Engineer: The target is a bacterial HTH cro/C1-type domain-containing protein: MLNRVKLFRIEKNLSQKKLAELVGVTRQTIGLIEKGQYNPTLHLCLQICYQLDKTLDQVFWIDQSEARKVEKS

The starting antibody Fv, numbered sequentially along each chain, is: VH: QITLKESGPTLVKPTQTLTLTCTFSGFSLSDSQLVVSWIRQPPGKALEWLALIFVTDKVYNNPSLKSRLTVTKDTSKNQVVLTMTNMDPVDTATYYCARNLHVLFLDYWGQGTLVTVSS VL: DIQMTQSPSSLSTSVGDRVTITCRASQGEDDELAWYQQKPGKAPKLLIYEVSTLLSGVASRFSGSGSGTDFTFTISSLQPEDVATYFCQQSLVGTATFGQGTKLEIK

The predicted pose of the binder on its target:
């Protein structure tokens, strides 16, 4: 799932380890989320957004143009 | 085609302020994940990271440069501007702008501009 | 204050040889390490990011490995076009530090 977790984590001067501690997951899990290789639960997405002082759509938004590629519009 | 180009003076006297402009083409400064960095390289020496600016206008500067650095962007002109105060001969270097990949790595670089600081 | 120590500082070897360059960080947190190639008079080119990921279009003879504070860059079989200076870069949150560089030459 594409996202802006890495962008906003670094903007907030947080390490992967520190963010992982704050939301109760491993550093590896944060790394996979940032690479788009992990689909977090909605609850985890909200926890991350809280720590980054962002909303869900700021962090976990897919551009509609990406969705349209799949639909072959 | 993504390109970056540095422009500004090539000769600066000690104590003057350097202003360099990075002009982009082939992508937008309004990209929601955009990060741009400034880097310098004294002749024959290692690269030194100077600053970066996020799409949100958040800036991080190299702490060793004691707030001599100001970085701003102008999205309408597709430009990022570096200002460095109180130039000294030790600041003689090639100055680069670059786009960040995955926030922290630099995948597209300008050609660089040599800035010489001498009386 | 992060220090990056790169070794060797220079290396002279033959076409076809295996080349190994190491980079040591004074602090190890995130594995945000990259390797760059720079030819004289040119800007650096990113080859490898996130320790071991090759940038698209980079030849497969280049590789990276390591973790923590110790990282290795390898050219499996040196080609004439690989003559350059190579730099490691580690990024900690909001900052970046480059190694001193390794000048690679052909005998």
């Amino acid at each position: 799932m594409l996202n802006r977790v890495k962008l906003f984590r670094i903007e907030k001067n947080l390490s992967q380890k520190k963010l992982a501690e704050l939301v109760g997951v491993t550093r590896q899990t944060i790394g996979l989320i940032e690479k788009g290789q992990y689909n977090p639960t909605l609850h985890l997405c909200l926890q991350i957004c809280y720590q980054l002082d962002k909303t869900l759509d700021q962090v976990f938004w897919i551009d509609q143009s990406e969705a349209r590629k799949v639909e072959k519009s | 085609q993504i390109t970056l180009k540095e422009s500004g003076p090539t000769l600066v006297k000690p104590t003057q302020t350097l202003t360099l402009t990075c002009t982009f083409s082939g992508f937008s400064l309004s990209d929601s994940q955009l990060v741009v960095s400034w880097i310098r390289q004294p002749p024959g020496k290692a690269l030194e990271w100077l600053a970066l600016i996020f799409v949100t206008d958040k800036v991080y500067n190299n702490p060793s440069l004691k707030s001599r650095l100001t970085v701003t962007k102008d999205t309408s002109k597709n430009q990022v501007v570096l200002t460095m105060t109180n130039m000294d001969p030790v600041d003689t270097a090639t100055y680069y702008c670059a786009r960040n990949l995955h926030v922290l790595f630099l995948d597209y670089w300008g050609q660089g501009t040599l800035v010489t600081v001498s009386s | 204050d992060i220090q990056m120590t790169q070794s060797p500082s220079s290396l002279s070897t033959s076409v076809g040889d295996r080349v190994t360059i190491t980079c040591r960080a004074s602090q190890g947190e995130d594995d945000e390490l990259a390797w760059y190639q720079q030819k004289p008079g040119k800007a650096p080119k990113l080859l490898i990011y996130e320790v071991s990921t090759l940038l698209s279009g980079v030849a497969s003879r280049f590789s990276g490995s390591g973790s923590g504070t110790d990282f290795t860059f390898t050219i499996s079989s040196l080609q004439p076009e690989d003559v350059a200076t190579y730099f490691c870069q580690q990024s900690l949150v909001g900052t970046a530090t480059f190694g001193q560089g390794t000048k690679l030459e052909i005998k």

Analyst: Every structure and outcome here is a computed prediction, not a measurement.

Engineer: Heavy-chain T56 and Y60 both hydrogen-bond to target E11. What's the binding verdict on T56S with Y60F?

Analyst: Favorable: stronger predicted binding, so this becomes the parent. S56 keeps its bond, while F60 loses its own but adds contact with target I10. That nonpolar packing may outweigh the lost hydroxyl.

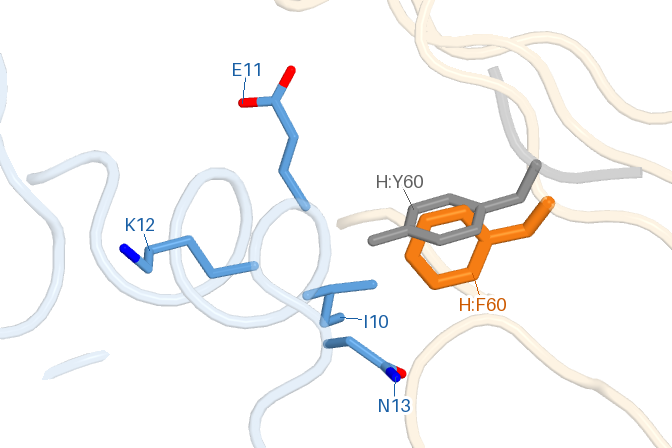
Heavy-chain Y60F (old side chain gray, new orange) with target I10, E11 and N13 (blue). These views use one predicted model apiece and draw its polar contacts as dashes; the description keeps to bonds found in a majority of the models.

Engineer: Heavy-chain V35 grazes target L7, and light-chain E32 salt-bridges target K6. Are V35L and E32D likely to make the binder stickier?

Analyst: No, likely unchanged, so the parent stays. L35 rests against L7 and D32 keeps the bridge, preserving much the same chemistry.

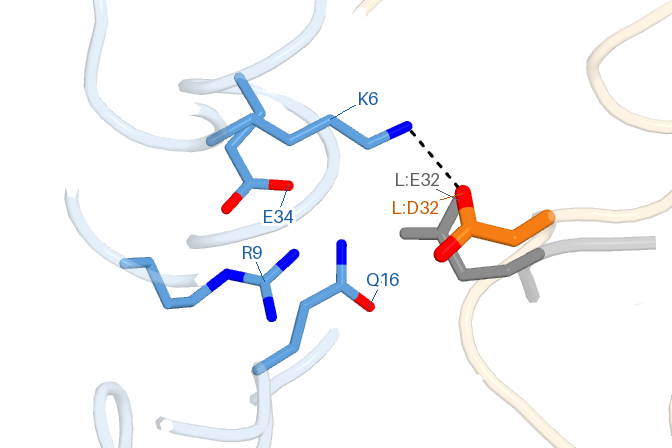
Light-chain E32D with target K6, R9, Q16 and E34.

Engineer: Heavy-chain S32 has no stable contact in the parent, and heavy-chain L104 meets target I10. What affinity change is expected from S32V with L104V?

Analyst: An increase, and both carry forward. V32 lies against target R4, while V104 only skims target K6 and I10. The added packing may help, though neither edit is isolated.

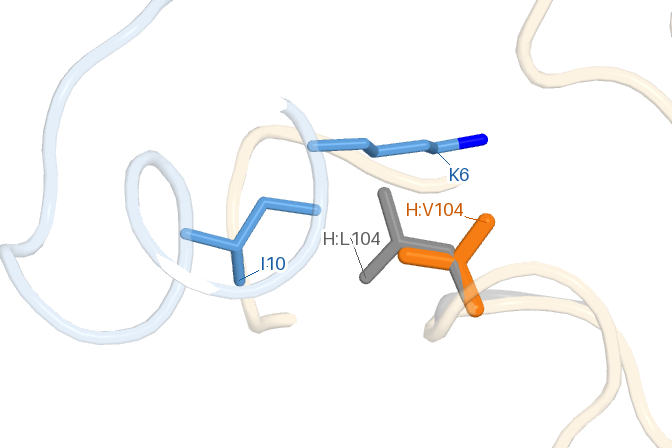
Heavy-chain L104V with target K6 and I10.

Engineer: Heavy-chain K58 touches target E11, and light-chain V93 covers target I10 and N13 through S15. What's the net effect of K58R with V93F?

Analyst: A predicted loss in binding. R58 bonds to E11's backbone, but F93 loses I10, perhaps because the ring fits poorly there.

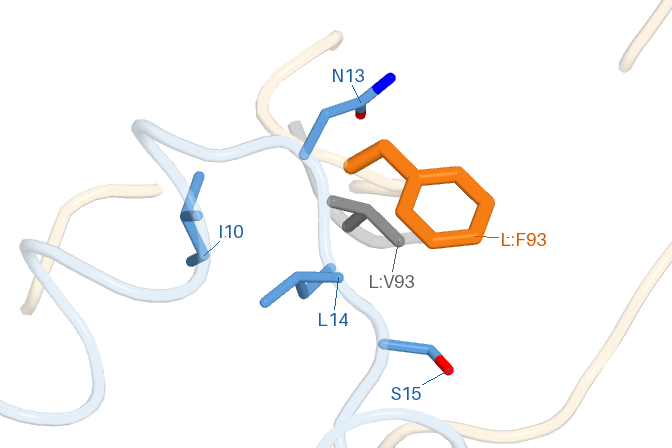
Light-chain V93F with target I10, N13, L14 and S15.

Engineer: Heavy-chain S56 hydrogen-bonds to target E11, and light-chain G94 brushes target I10. Would S56V with G94F make a poorer binder?

Analyst: Yes, a far poorer one, as modelled. F94 reaches target N13, but V56 cannot make serine's bond. That loss, or replacing a flexible glycine, could be responsible.

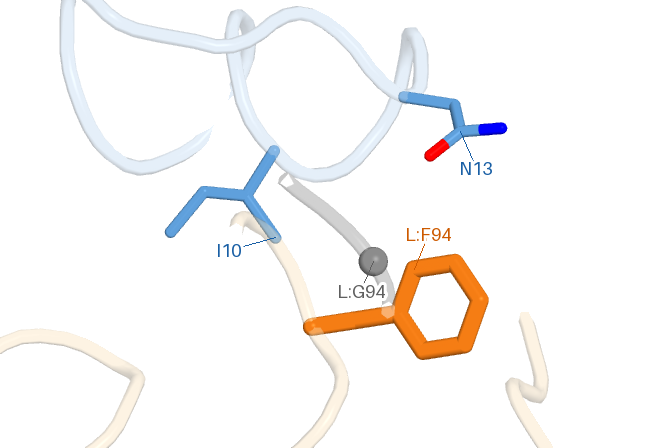
Light-chain G94F with target I10 and N13.

Engineer: Would I regret ordering heavy-chain Q33E, H102N and V103S with light-chain V93L? Q33 touches target R4 and L7, H102's backbone bonds to target K6, and both valines contact target I10.

Analyst: Probably; predicted binding worsens. E33 salt-bridges R4, but N102 loses the bond, S103 hardly reaches the target, and L93 leaves I10. Lost hydrophobic packing is a plausible cause.

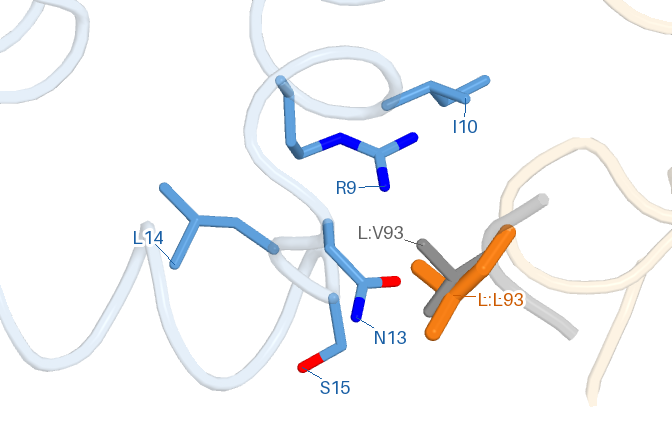
Light-chain V93L with target R9, I10 and N13 through S15.

Engineer: What's the verdict on just heavy-chain V103S and light-chain V93L? V103 spans target K6, L7 and I10, sharing I10 with V93.

Analyst: Unfavorable: weaker computed binding. Both positions again loosen their hold on I10, suggesting this nonpolar patch needs close-fitting cover.

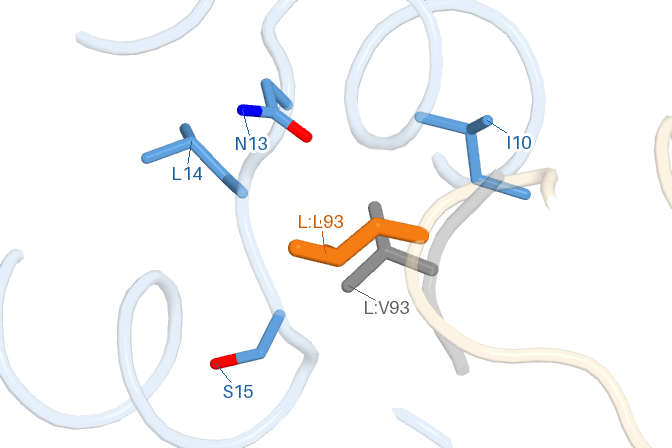
Light-chain V93L with target I10 and N13 through S15.

Engineer: Heavy-chain V32 and Q33 both lean on target R4. Would V32N with Q33D be stickier?

Analyst: No, likely unchanged, so neither is kept. D33 forms a salt bridge with R4 while N32 gives up packing, and the two may cancel.

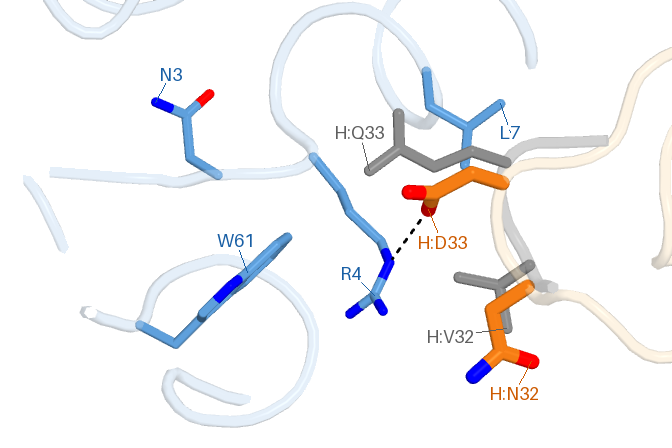
Heavy-chain Q33D and V32N with target R4 and L7.

Engineer: Heavy-chain F54 covers target L7, I10 and E11, while heavy-chain V104 skims target K6 and I10. What's the expected affinity change for F54I with V104L?

Analyst: A decrease. L104 regains I10, but I54 keeps only E11. Isoleucine probably cannot replace the ring's broad face against this helix.

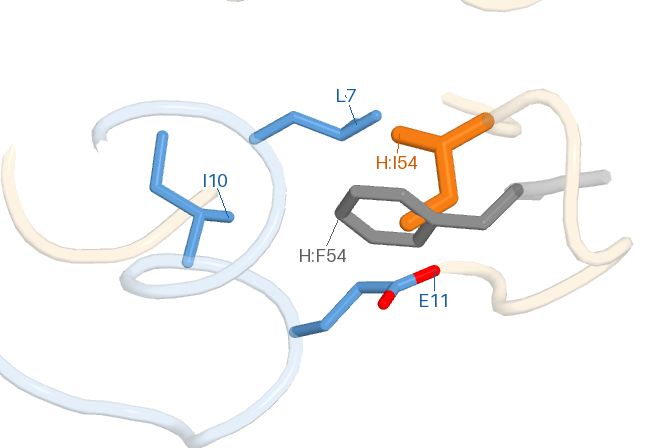
Heavy-chain F54I with target L7, I10 and E11.

Engineer: What's the net effect of heavy-chain F54L, F60Y and V103Y with light-chain V93D? The old residues line the target's stretch from K6 to S15.

Analyst: A large predicted loss. No reliable bound arrangement emerges, so contacts cannot explain it.

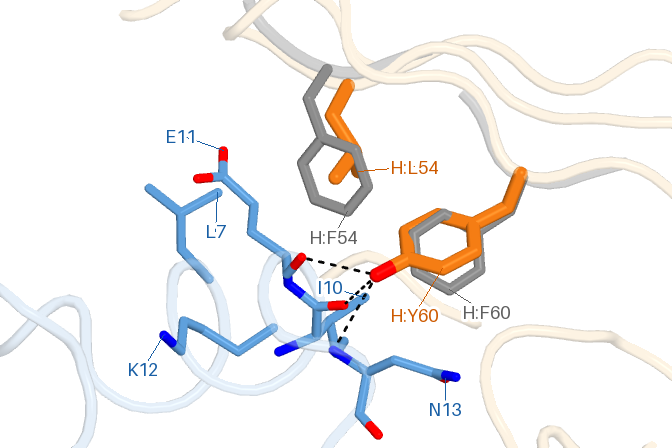
Heavy-chain F60Y and F54L with target L7, I10, E11 and N13.

Engineer: Heavy-chain Q33 meets target R4 and L7, and heavy-chain F60 meets target E11 and N13. Suppose Q33N and F60H are present. Is the binder poorer?

Analyst: No, it is predicted to be about as good, and the parent stays. N33 hydrogen-bonds to R4, and H60 to target I10, E11 and N13. Those bonds may only repay the cost of shedding water.

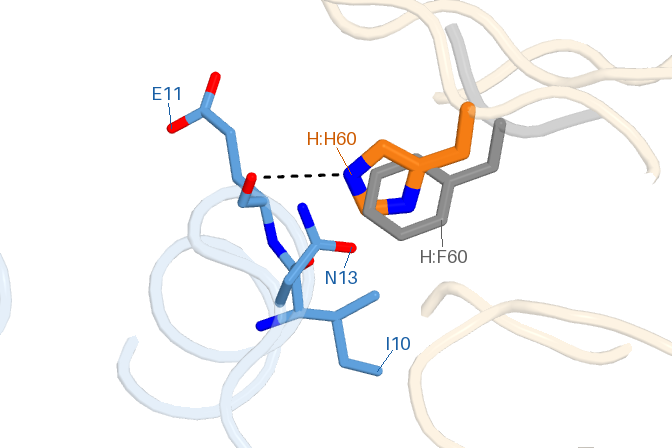
Heavy-chain F60H with target I10, E11 and N13.

Engineer: Would I regret heavy-chain Q33D and H102N with light-chain L92Y and A96L? Q33 contacts target R4 and L7, H102 bonds to target K6, and the light-chain pair has no lasting contact.

Analyst: No, predicted binding improves, and this becomes the parent. D33 salt-bridges R4, N102 keeps the backbone bond, Y92 reaches target S15, and L96 stays out of contact. The bridge and tyrosine plausibly help, but their shares are unknown.

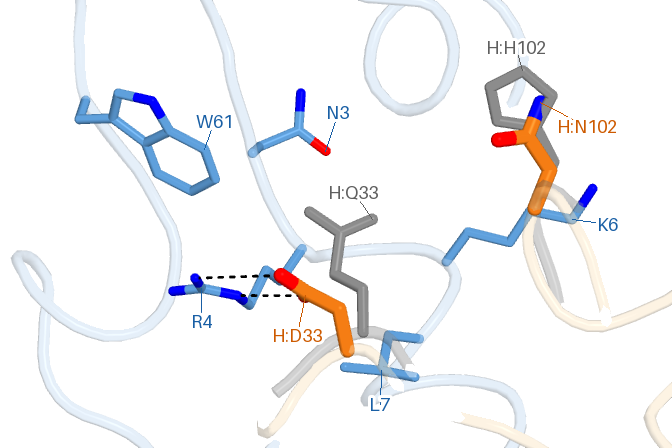
Heavy-chain Q33D and H102N with target R4, K6 and L7.

Engineer: What's the verdict on heavy-chain F60L and V103I with light-chain D31R and Y92L? F60 and V103 touch target I10, D31 salt-bridges target K35, and Y92 meets target S15.

Analyst: Unfavorable: much weaker modelled binding. I103 retains its contacts, but L60 and L92 largely disengage. R31 puts a positive charge beside K35, probably turning attraction into repulsion.

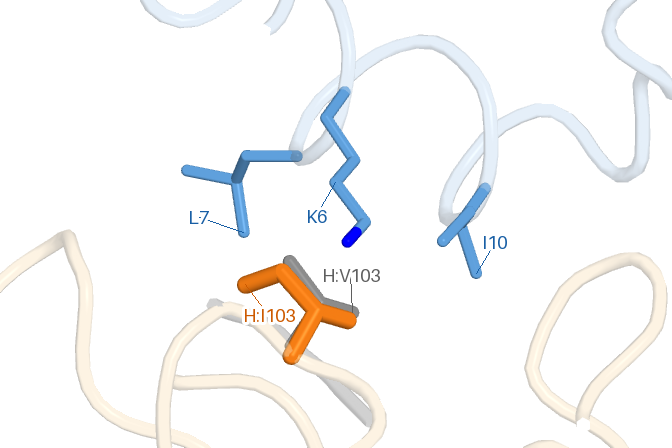
Heavy-chain V103I with target K6, L7 and I10.

Engineer: Heavy-chain D33 pairs with target R4, and heavy-chain V103 covers target K6, L7 and I10. Would D33Q with V103K be stickier?

Analyst: No, likely far less sticky. Q33 loses the salt bridge, and K103 finds no stable contact. Lysine seems ill suited to a hydrophobic patch bordered by another lysine.

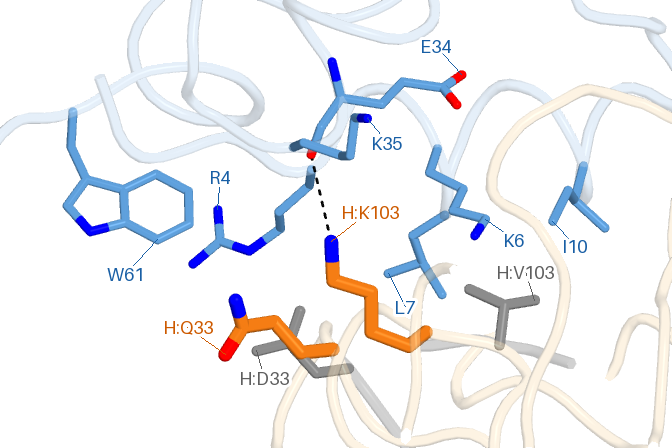
Heavy-chain D33Q and V103K with target R4, K6, L7 and I10.

Engineer: Heavy-chain V35 grazes target L7, and light-chain Y92 rests on target S15. What affinity change is expected from V35A with Y92Q?

Analyst: A large decrease. A35 loses contact and Q92 scarcely reaches S15. Removing the ring may matter, and alanine might also support its own loop less well.

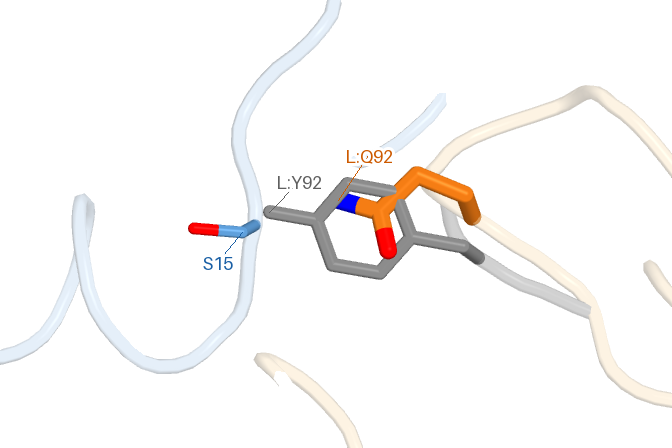
Light-chain Y92Q with target S15.

Engineer: Heavy-chain F54 spans target L7, I10 and E11, and heavy-chain N102's backbone bonds to target K6. What's the net effect of F54R with N102Q?

Analyst: A large computed loss in binding. Q102 bonds to K6 and R54 salt-bridges E11, but R54 leaves I10, and heavy-chain S56 and K58 lose E11. The new charge pair apparently cannot replace those contacts.

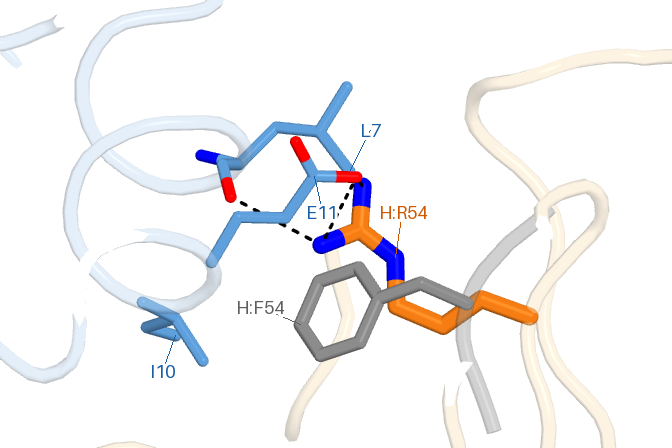
Heavy-chain F54R with target L7, I10 and E11.

Engineer: Heavy-chain F60 touches target I10 and N13, and light-chain D30 salt-bridges target R27. Would F60V with D30A make a poorer binder?

Analyst: No, predicted binding is about the same, and the parent stays. Both positions lose most or all contact, but light-chain E32 gains a salt bridge with target R9, which may compensate.

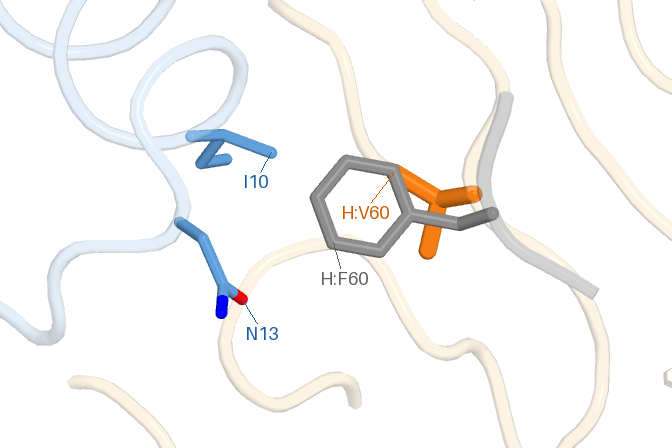
Heavy-chain F60V with target I10 and N13.

Engineer: Which design is best overall?

Analyst: The one carrying heavy-chain S32V, Q33D, T56S, Y60F, H102N and L104V with light-chain L92Y and A96L. It is predicted to bind far better than the start, with a confidently modelled interface: VH: QITLKESGPTLVKPTQTLTLTCTFSGFSLSDVDLVVSWIRQPPGKALEWLALIFVSDKVFNNPSLKSRLTVTKDTSKNQVVLTMTNMDPVDTATYYCARNLNVVFLDYWGQGTLVTVSS VL: DIQMTQSPSSLSTSVGDRVTITCRASQGEDDELAWYQQKPGKAPKLLIYEVSTLLSGVASRFSGSGSGTDFTFTISSLQPEDVATYFCQQSYVGTLTFGQGTKLEIK

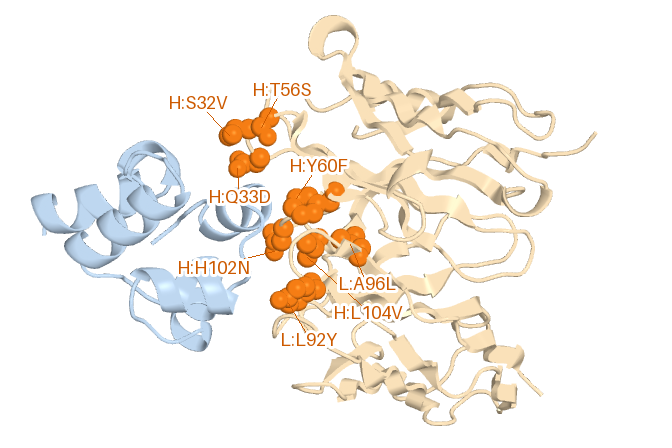
The final complex, target pale blue and binder pale orange, with side chains that differ from the start as orange spheres.

Engineer: What does this target want from a binder?

Analyst: The predictions favor snug hydrophobic cover around target L7 and I10: an aromatic ring at heavy-chain 54, and valines at heavy-chain 103 and light-chain 93. Around that, they favor acids facing the target's basic residues, with heavy-chain D33 at R4, light-chain E32 at K6 and light-chain D31 at K35. Heavy-chain S56 offers a hydroxyl to target E11, while heavy-chain V32 and light-chain Y92 add packing at target R4 and S15. Heavy-chain 60 appears more tolerant.

They disfavor charged or small polar residues in the hydrophobic center, larger side chains at light-chain 93, losing the ring at light-chain 92, and positive charge near target K35. Because the edits come in groups, each single-position preference remains an inference.